# Reading an Interface Edit by Edit: A Nanobody on a Helix-Turn-Helix Domain

The target is a helix-turn-helix domain-containing protein from Psychrobacter, a member of a fold family best known for binding DNA. The binder is a nanobody, a single antibody domain that reaches its target mainly through three loops, CDR1, CDR2 and CDR3. Both chains are numbered sequentially from their first residue.

Target sequence: MLQLPPPHTCLEKLEKAGVNQNDIGLKVGIHQSSISRIQNQLFKRTSWQTVERIQSLYQHVCINKEPLNDFINYEDFIRLEDAEHA

Starting nanobody: QVQLVESGGGLVQAGDSLTLSCAASGRTFSLFGMGWFRQHPGKEREFVASIILSSGRTYYADSVKGRFTISRDDVKNMVYLQMNSLKPEDTAVYYCAASKHALGLRLARAYAYWGQGTQVTVSS

Here is the predicted structure of the unmutated complex.
Amino acid sequence: MLQLPPPHTCLEKLEKAGVNQNDIGLKVGIHQSSISRIQNQLFKRTSWQTVERIQSLYQHVCINKEPLNDFINYEDFIRLEDAEHA
Amino acid sequence: QVQLVESGGGLVQAGDSLTLSCAASGRTFSLFGMGWFRQHPGKEREFVASIILSSGRTYYADSVKGRFTISRDDVKNMVYLQMNSLKPEDTAVYYCAASKHALGLRLARAYAYWGQGTQVTVSS
Repeated sequence: MLQLPPPHTCLEKLEKAGVNQNDIGLKVGIHQSSISRIQNQLFKRTSWQTVERIQSLYQHVCINKEPLNDFINYEDFIRLEDAEHA
Repeated sequence: QVQLVESGGGLVQAGDSLTLSCAASGRTFSLFGMGWFRQHPGKEREFVASIILSSGRTYYADSVKGRFTISRDDVKNMVYLQMNSLKPEDTAVYYCAASKHALGLRLARAYAYWGQGTQVTVSS
């Protein structure tokens, strides 16, 4: 089983890898103010879905070493989800 | 790359139980989630269940919640679907799927890797 770090650690590693907070927000679907709350370890207020999206982005960029642009933006994902159910 | 092979399908009677298995091989370390979908004749694939490989968190379609259980065996690289209290409407081809992403694990479109499917037929 691959154990992933808690979300605040994932965000720290993403920033160290050169992914700025604006890009993190676009990929995960959270505002920059929410990033600050998570970095201060207030993640129990963060939905499990948001935690999973942060961890998935970390795995994509930091573990799998895949290009940031290959990860779908949250708004594009929502558009695809709506189209599938429409 | 990742290869998925389903097994365990068959013909059963209503009320019976059946366990489907999915063996994953190849670059399985790159996977974030795995799931089960099913397809009724003439219909689109529909979501059944999914599991996040790092946390073990599970998600279910409302139609199977309480009857089906998704689980994993990390040693064998297996994912299972335990199906209890089977009904004729559960008759379908069941597909195992795997994704490198957390987004859209309820959507077939989000899964990059698919098995070839296993038939489950539930007679009344």

The covered surface has three kinds of chemistry. Near one edge, the target's flexible start offers greasy Met1 and Leu4. Across the middle run helical residues that are mostly polar or charged: Trp48, Glu52, Arg53, Gln55, Ser56 and Gln59. At the far side, the target's Phe71, Ile72 and Phe77 form a hydrophobic patch, with acidic Glu66, Glu81 and Glu84 around it.

In the starting model, CDR1 and CDR2 lay over the first two regions, and CDR3 reached the third. No laboratory measurement stands behind any binding effect described here; each comes from a computed score of the interface, and the structures are models too.

Each mutant below was built on the incumbent, the best design up to that point, and compared with it.

## Serine 54 to glycine, arginine 57 to leucine

Both edits fell in CDR2. Ser54 packed against the target's Leu4, while Arg57 lay on the target's Trp48 and formed a salt bridge with its Glu52.

The double mutant ranked lower than the incumbent, which was kept. No dependable model of the new contacts was available. Leucine carries no charge, so loss of the salt bridge to Glu52 is a likely contributor, though the glycine edit came along with it.

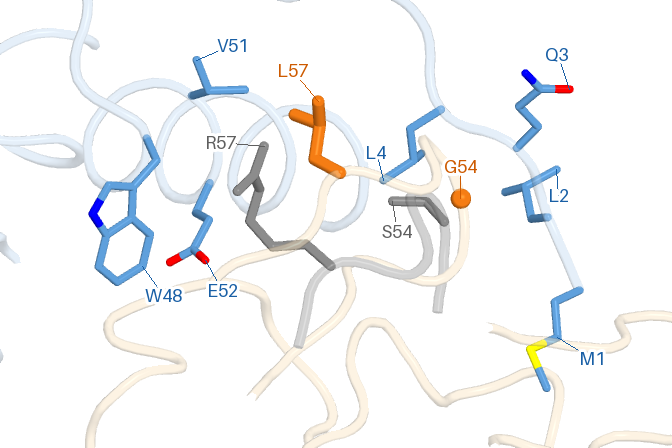
Serine 54 to glycine and arginine 57 to leucine, near target residues Leu4, Trp48 and Glu52; old side chains are gray, new ones orange and the target's residues blue. These views use one predicted model apiece and draw its polar contacts as dashes; the text goes by what most predictions agree on, which may be fewer bonds.

## Leucine 103 to phenylalanine

Leu103 sits in CDR3, where it packed on the target's Arg53, Phe71, Ile72 and Phe77. This edit replaced it with a larger, aromatic side chain.

The mutant was predicted to bind about as well as the incumbent, which stayed in place. Its contacts could not be modelled reliably, so they cannot show why the extra bulk made so little difference.

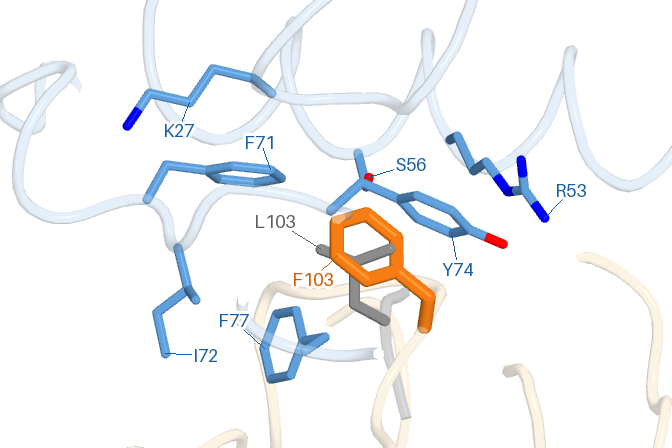
Leucine 103 to phenylalanine, beside target residues Arg53, Phe71, Ile72, Tyr74 and Phe77.

## Phenylalanine 29 to serine, isoleucine 52 to valine

Phe29, in CDR1, made a hydrogen bond to the target's Gln59 through its backbone. Ile52, in CDR2, packed on the target's Glu52.

This mutant outperformed the incumbent in silico and replaced it. Ser29 kept the backbone hydrogen bond, Val52 made only slight contact with Glu52, and Leu103 no longer packed on Ile72. These changes do not account for the gain. Perhaps a small polar residue simply suits position 29 better than a large greasy one, but the two edits were not separated.

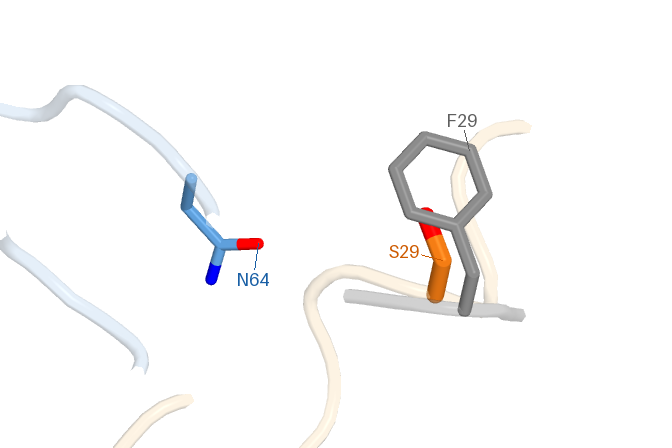
Phenylalanine 29 to serine, with the target's Asn64.

## Arginine 109 to lysine

Arg109, late in CDR3, packed on the target's Leu80. The edit exchanged one positively charged side chain for another.

Predicted binding was essentially unchanged, and the incumbent stayed. Lys109 packed on the target's Glu84 and formed a salt bridge with it, while Val52 and Tyr59 both settled against the target's Glu52. Keeping a positive charge near the acidic helix probably explains why the swap was tolerated.

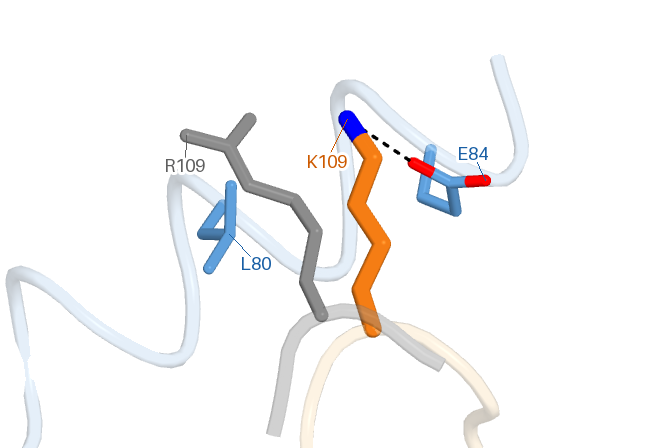
Arginine 109 to lysine, next to the target's Leu80 and Glu84.

## Valine 52 to arginine, lysine 100 to histidine

Val52 made only slight contact with the target's Glu52. Lys100, in CDR3, had formed a salt bridge with the target's Glu66 in the starting model.

The pair was predicted to destabilize the complex severely, so it was not carried forward. The new contacts were not resolved with confidence. Histidine is mostly neutral at ordinary pH and would hold Glu66 less firmly, which may have contributed, but the bulky arginine at position 52 could matter just as much.

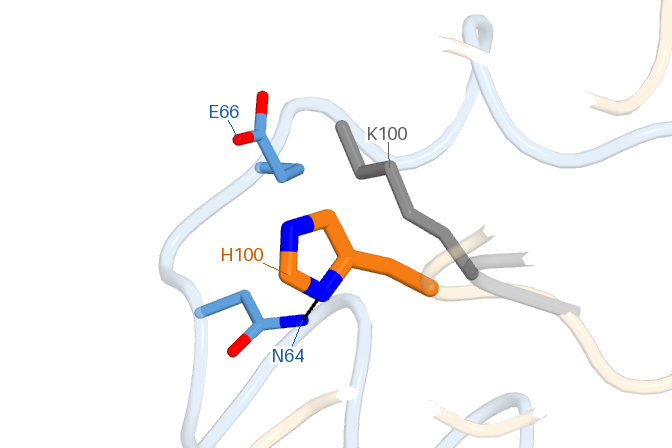
Lysine 100 to histidine, with target residues Asn64 and Glu66.

## Valine 52 to isoleucine, arginine 57 to proline

The first edit restored the starting residue at position 52, where valine had only a light touch on the target's Glu52. The second removed Arg57, with its packing on the target's Trp48 and its salt bridge to Glu52.

The mutant ranked far lower, leaving the incumbent untouched. Again the model gave no trustworthy view of the altered contacts. Proline cannot form a salt bridge, so the lost charge at position 57 is a reasonable suspect, though not an isolated one.

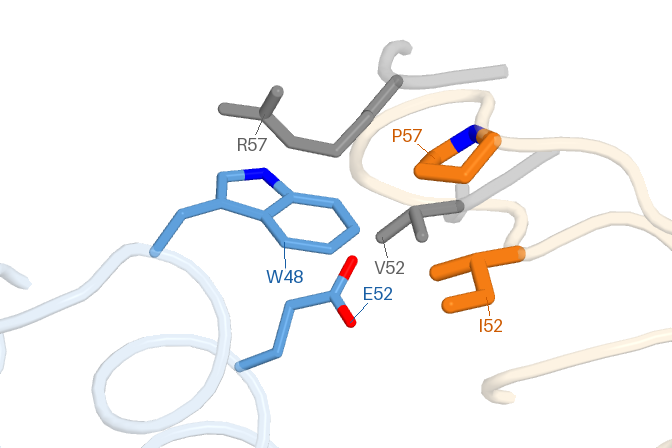
Arginine 57 to proline and valine 52 to isoleucine, near the target's Trp48 and Glu52.

## Leucine 31 to isoleucine, leucine 103 to tyrosine

Leu31, in CDR1, made a backbone hydrogen bond to the target's Gln59. Leu103 packed on the target's Arg53 and Phe77.

The mutant ranked level with the incumbent and did not replace it. Ile31 now made little contact with Gln59, and Tyr103 packed on the target's Tyr74 and Phe77. Ser29 gained a hydrogen bond to the target's Asn64, and Ser55 one to Glu52, while those from Tyr59 to Glu52 and from Ala102 to Ser56 disappeared. The gains and losses may have roughly cancelled.

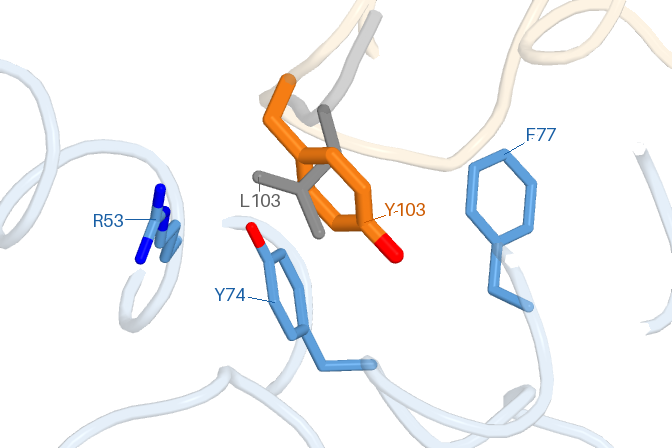
Leucine 103 to tyrosine, with target residues Arg53, Tyr74 and Phe77.

## Leucine 31 to isoleucine, serine 54 to asparagine

Here the same CDR1 edit, at the residue whose backbone bonded to the target's Gln59, was paired with a change at Ser54, which packed on the target's Leu4.

Predicted binding barely moved, and the incumbent remained. Ile31 kept its backbone hydrogen bond. Asn54 still packed on Leu4 and added hydrogen bonds to that residue's backbone and to the target's Gln55. Tyr59 lost its hydrogen bond to Glu52 as Ser55 gained one. The extra polar contacts evidently brought no net predicted benefit.

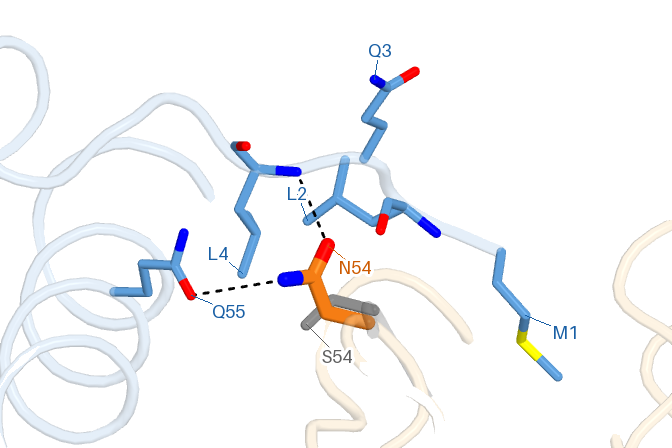
Serine 54 to asparagine, near target residues Leu4 and Gln55.

## Leucine 31 to isoleucine, leucine 103 to phenylalanine

Leu31 again offered its backbone hydrogen bond to the target's Gln59, and Leu103 its packing on the target's Arg53 and Phe77.

This mutant was predicted to boost binding by a large margin and became the new incumbent. Ile31 kept its hydrogen bond, while Phe103 spread over the target's Arg53, Phe71, Ile72, Tyr74 and Phe77. A large aromatic side chain plausibly suits that greasy, aromatic patch. Yet the same edit at 103 had made no difference in the starting design, so the benefit may depend on its surroundings, including Ile31.

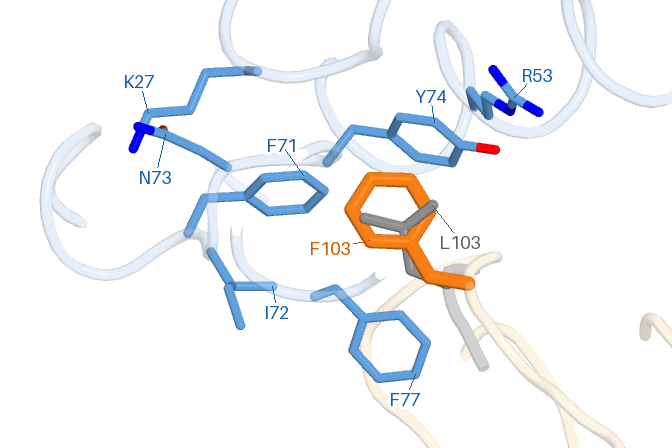
Leucine 103 to phenylalanine in the later design, with target residues Arg53, Phe71, Ile72, Tyr74 and Phe77.

## Serine 29 to proline, alanine 102 to valine

Ser29 made backbone hydrogen bonds to the target's Gln59 and Asn64, plus a side-chain one to Asn64. Ala102, in CDR3, packed on the target's Glu52.

The mutant was predicted to diminish binding greatly, and the incumbent held. No new contacts could be assigned with confidence. Proline lacks serine's hydroxyl, so the side-chain bond to Asn64 could not survive; how much the bulkier valine added is unknown.

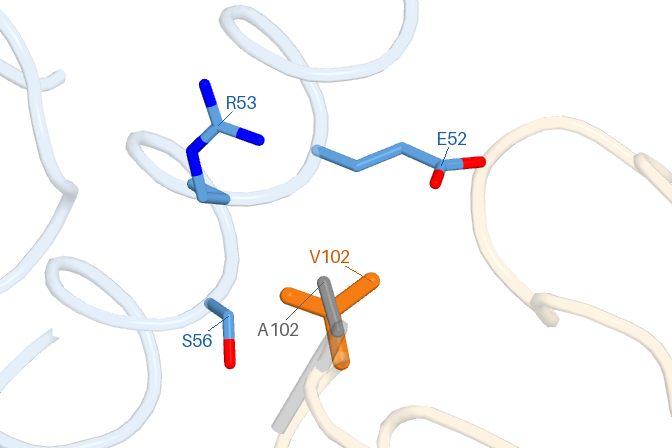
Alanine 102 to valine, beside target residues Glu52, Arg53 and Ser56.

## Glycine 33 to alanine

Gly33 lies in CDR1 but had no lasting contact with the target. The edit added a single methyl group.

The mutant ranked higher and became the incumbent. Ala33 did not touch the target either. Elsewhere, Ala102 began packing on the target's Arg53 and Arg109 formed a salt bridge with Glu81, while Ser55 lost its hydrogen bond to Glu52. Any benefit must be indirect, and the contacts do not show how it arises.

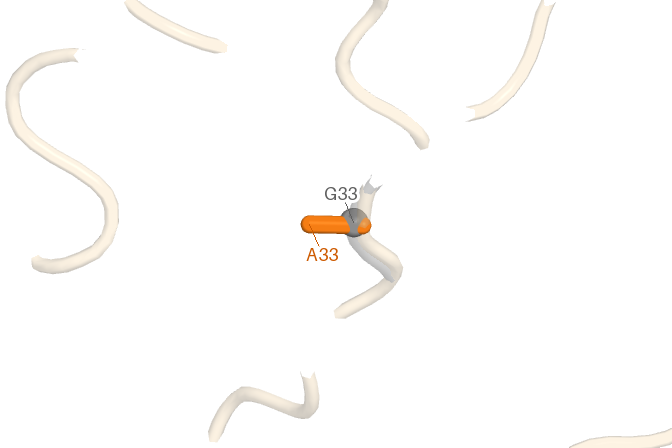
Glycine 33 to alanine, a position with no target residue close by.

## Tyrosine 59 to tryptophan

Tyr59, in CDR2, made a hydrogen bond to the target's Glu52. Tryptophan is also aromatic, but larger.

In silico the mutant matched the incumbent, which was retained. Trp59 had no lasting contact with the target, so the hydrogen bond from Tyr59 appears to contribute little to predicted binding.

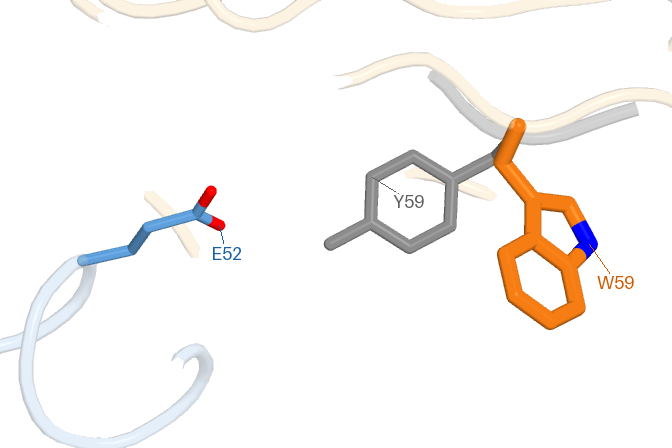
Tyrosine 59 to tryptophan, near the target's Glu52.

## Arginine 27 to lysine

Arg27, at the start of CDR1, formed a salt bridge with the target's Glu66.

The exchange left the ranking about where it was, and the incumbent stayed. Lys27 preserved the salt bridge and also packed on the target's Asn64. Either positive side chain seems able to satisfy the acidic Glu66.

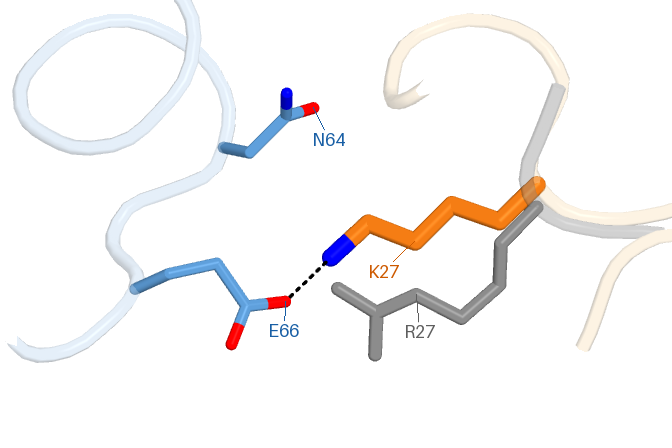
Arginine 27 to lysine, with the target's Asn64 and Glu66.

## Phenylalanine 32 to methionine

Phe32, in CDR1, packed on the target's Leu4, Glu52, Gln55 and Ser56, bridging the greasy edge and the polar middle.

The mutant underperformed badly in silico and was dropped. Met32 touched Leu4, Ser56 and Gln59, but no longer Glu52 or Gln55. Backbone hydrogen bonds from Ser29 to Asn64 and from Ile31 to Gln59 also vanished, despite new contacts elsewhere, including a salt bridge from Lys100 to Glu66. Methionine lacks the broad aromatic ring, which probably matters here.

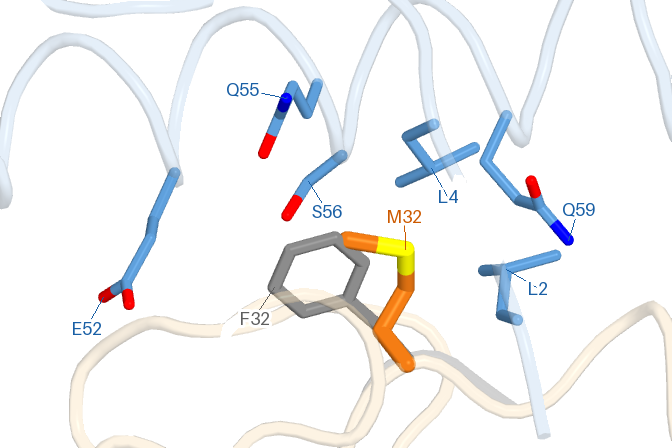
Phenylalanine 32 to methionine, among target residues Leu4, Glu52, Gln55, Ser56 and Gln59.

## Serine 54 to leucine, arginine 109 to histidine

Ser54 packed on the target's Leu4. Arg109 now formed salt bridges with the target's Glu81 and Glu84, packed on Phe77, Leu80 and Glu81, and made a hydrogen bond to the backbone of Phe77.

The double mutant was predicted to destabilize the complex, and the incumbent survived. Leu54 still packed on Leu4, and His109 still packed on the helix, but both salt bridges were gone. Histidine's weaker positive charge may explain part of the drop; the contribution of Leu54 cannot be separated.

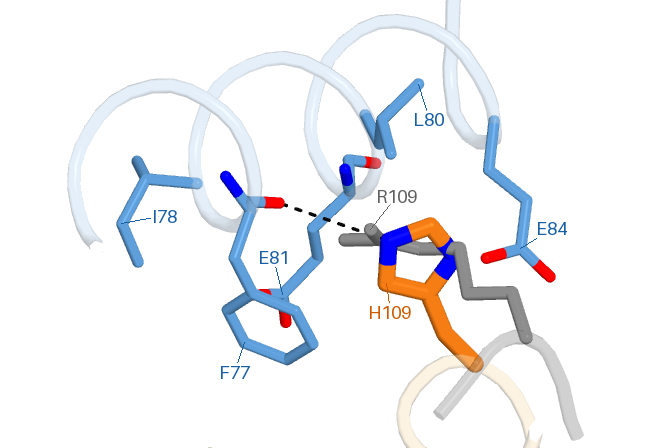
Arginine 109 to histidine, with target residues Phe77, Leu80, Glu81 and Glu84.

## Serine 30 to aspartate, phenylalanine 103 to leucine

Ser30, in CDR1, only grazed the target's Gln59 and Asn64. Phe103 packed on six target residues: Val28, Arg53, Phe71, Ile72, Tyr74 and Phe77.

This mutant ranked far lower than the incumbent, which was kept. Asp30 touched its neighbors as lightly as serine had, whereas Leu103 retained only Arg53, Tyr74 and Phe77. The smaller side chain probably filled the hydrophobic patch less well, although the new negative charge at position 30 may also have hurt.

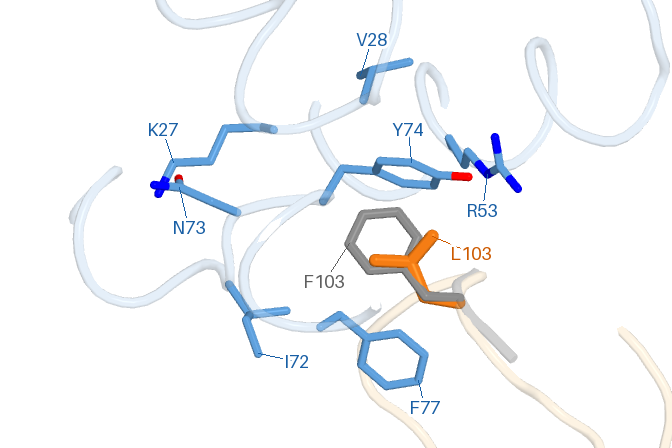
Phenylalanine 103 to leucine, with target residues Val28, Arg53, Ile72, Tyr74 and Phe77.

## Serine 54 to valine

This edit stood alone at Ser54, replacing a small polar residue that packed on the target's Leu4 with a bulkier greasy one.

The mutant was predicted to diminish binding, so the incumbent remained. Val54 packed on the target's Gln3 as well as Leu4, and Ser55 gained a hydrogen bond to Glu52, but Phe32 lost its contact with Leu4. The added bulk may have disturbed that neighboring contact.

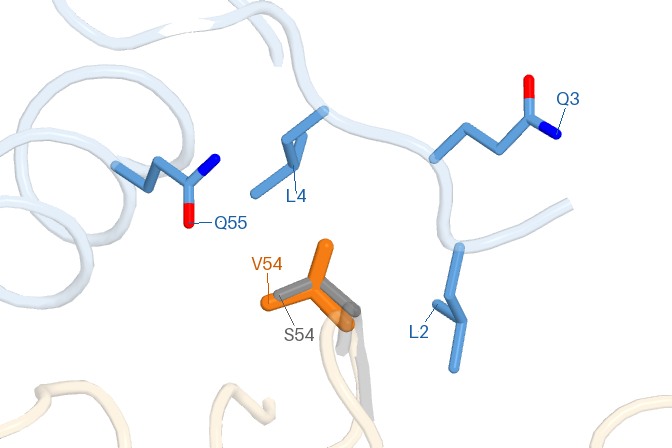
Serine 54 to valine, near target residues Leu2, Gln3, Leu4 and Gln55.

## Serine 30 to glycine, serine 54 to threonine

Ser30 brushed the target's Gln59 and Asn64, and Ser54 packed on its Leu4. Threonine keeps serine's hydroxyl but adds a methyl group.

The pair ranked lower and was not adopted. Gly30 made the same faint contacts as before. Thr54 packed on the target's Leu2 and Leu4, and Phe32 again lost Leu4. Extra size at position 54 is a plausible cause, but the glycine edit was not tested separately.

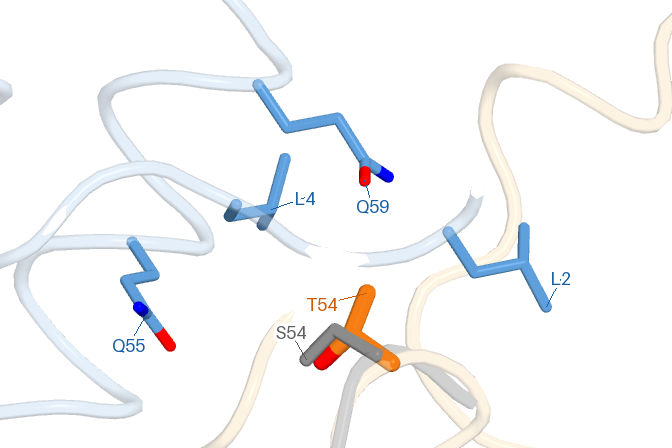
Serine 54 to threonine, with target residues Leu2, Leu4, Gln55 and Gln59.

## The final design

The best design overall was the glycine 33 to alanine mutant, which carries five changes from the start: Ser29, Ile31, Ala33, Val52 and Phe103. It ranked far higher than the starting nanobody, and its interface was modelled with confidence.

Final nanobody: QVQLVESGGGLVQAGDSLTLSCAASGRTSSIFAMGWFRQHPGKEREFVASIVLSSGRTYYADSVKGRFTISRDDVKNMVYLQMNSLKPEDTAVYYCAASKHAFGLRLARAYAYWGQGTQVTVSS

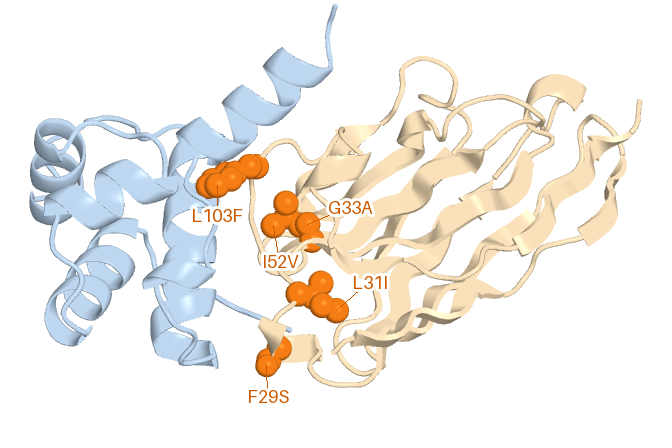
The whole final complex, with the target pale blue, the binder pale orange and the side chains that differ from the start as orange spheres.

## What this target wants from a binder

The predictions favor a large aromatic residue at binder position 103, facing the target's Phe71, Ile72, Tyr74 and Phe77. Phenylalanine did best there, though its advantage appeared only in the later background and alongside Ile31. Position 32 also calls for phenylalanine, and here the evidence is cleaner, since methionine alone caused a large predicted loss.

Around these anchors, positive charge should meet the target's acidic residues. Arginine or lysine serves at position 27 against Glu66 and at position 109 against Glu81 and Glu84. Arginine looks worth keeping at position 57, opposite Glu52, though both replacements there were tested with partner edits. Lys100 is best left alone on similar, unseparated evidence.

Position 54 favors a small polar residue. Valine alone lowered the ranking, larger or smaller replacements tested in pairs gave no gain, and asparagine merely held level. Serine at 29, valine at 52 and alanine at 102 are sensible choices, but their individual effects remain unproven. Alanine at 33 helped by itself without touching the target, while position 59 tolerated tryptophan.

What to avoid, according to these predictions, is shrinking the aromatic anchors, neutralizing the positive charges, crowding position 54, or placing proline at positions 29 or 57.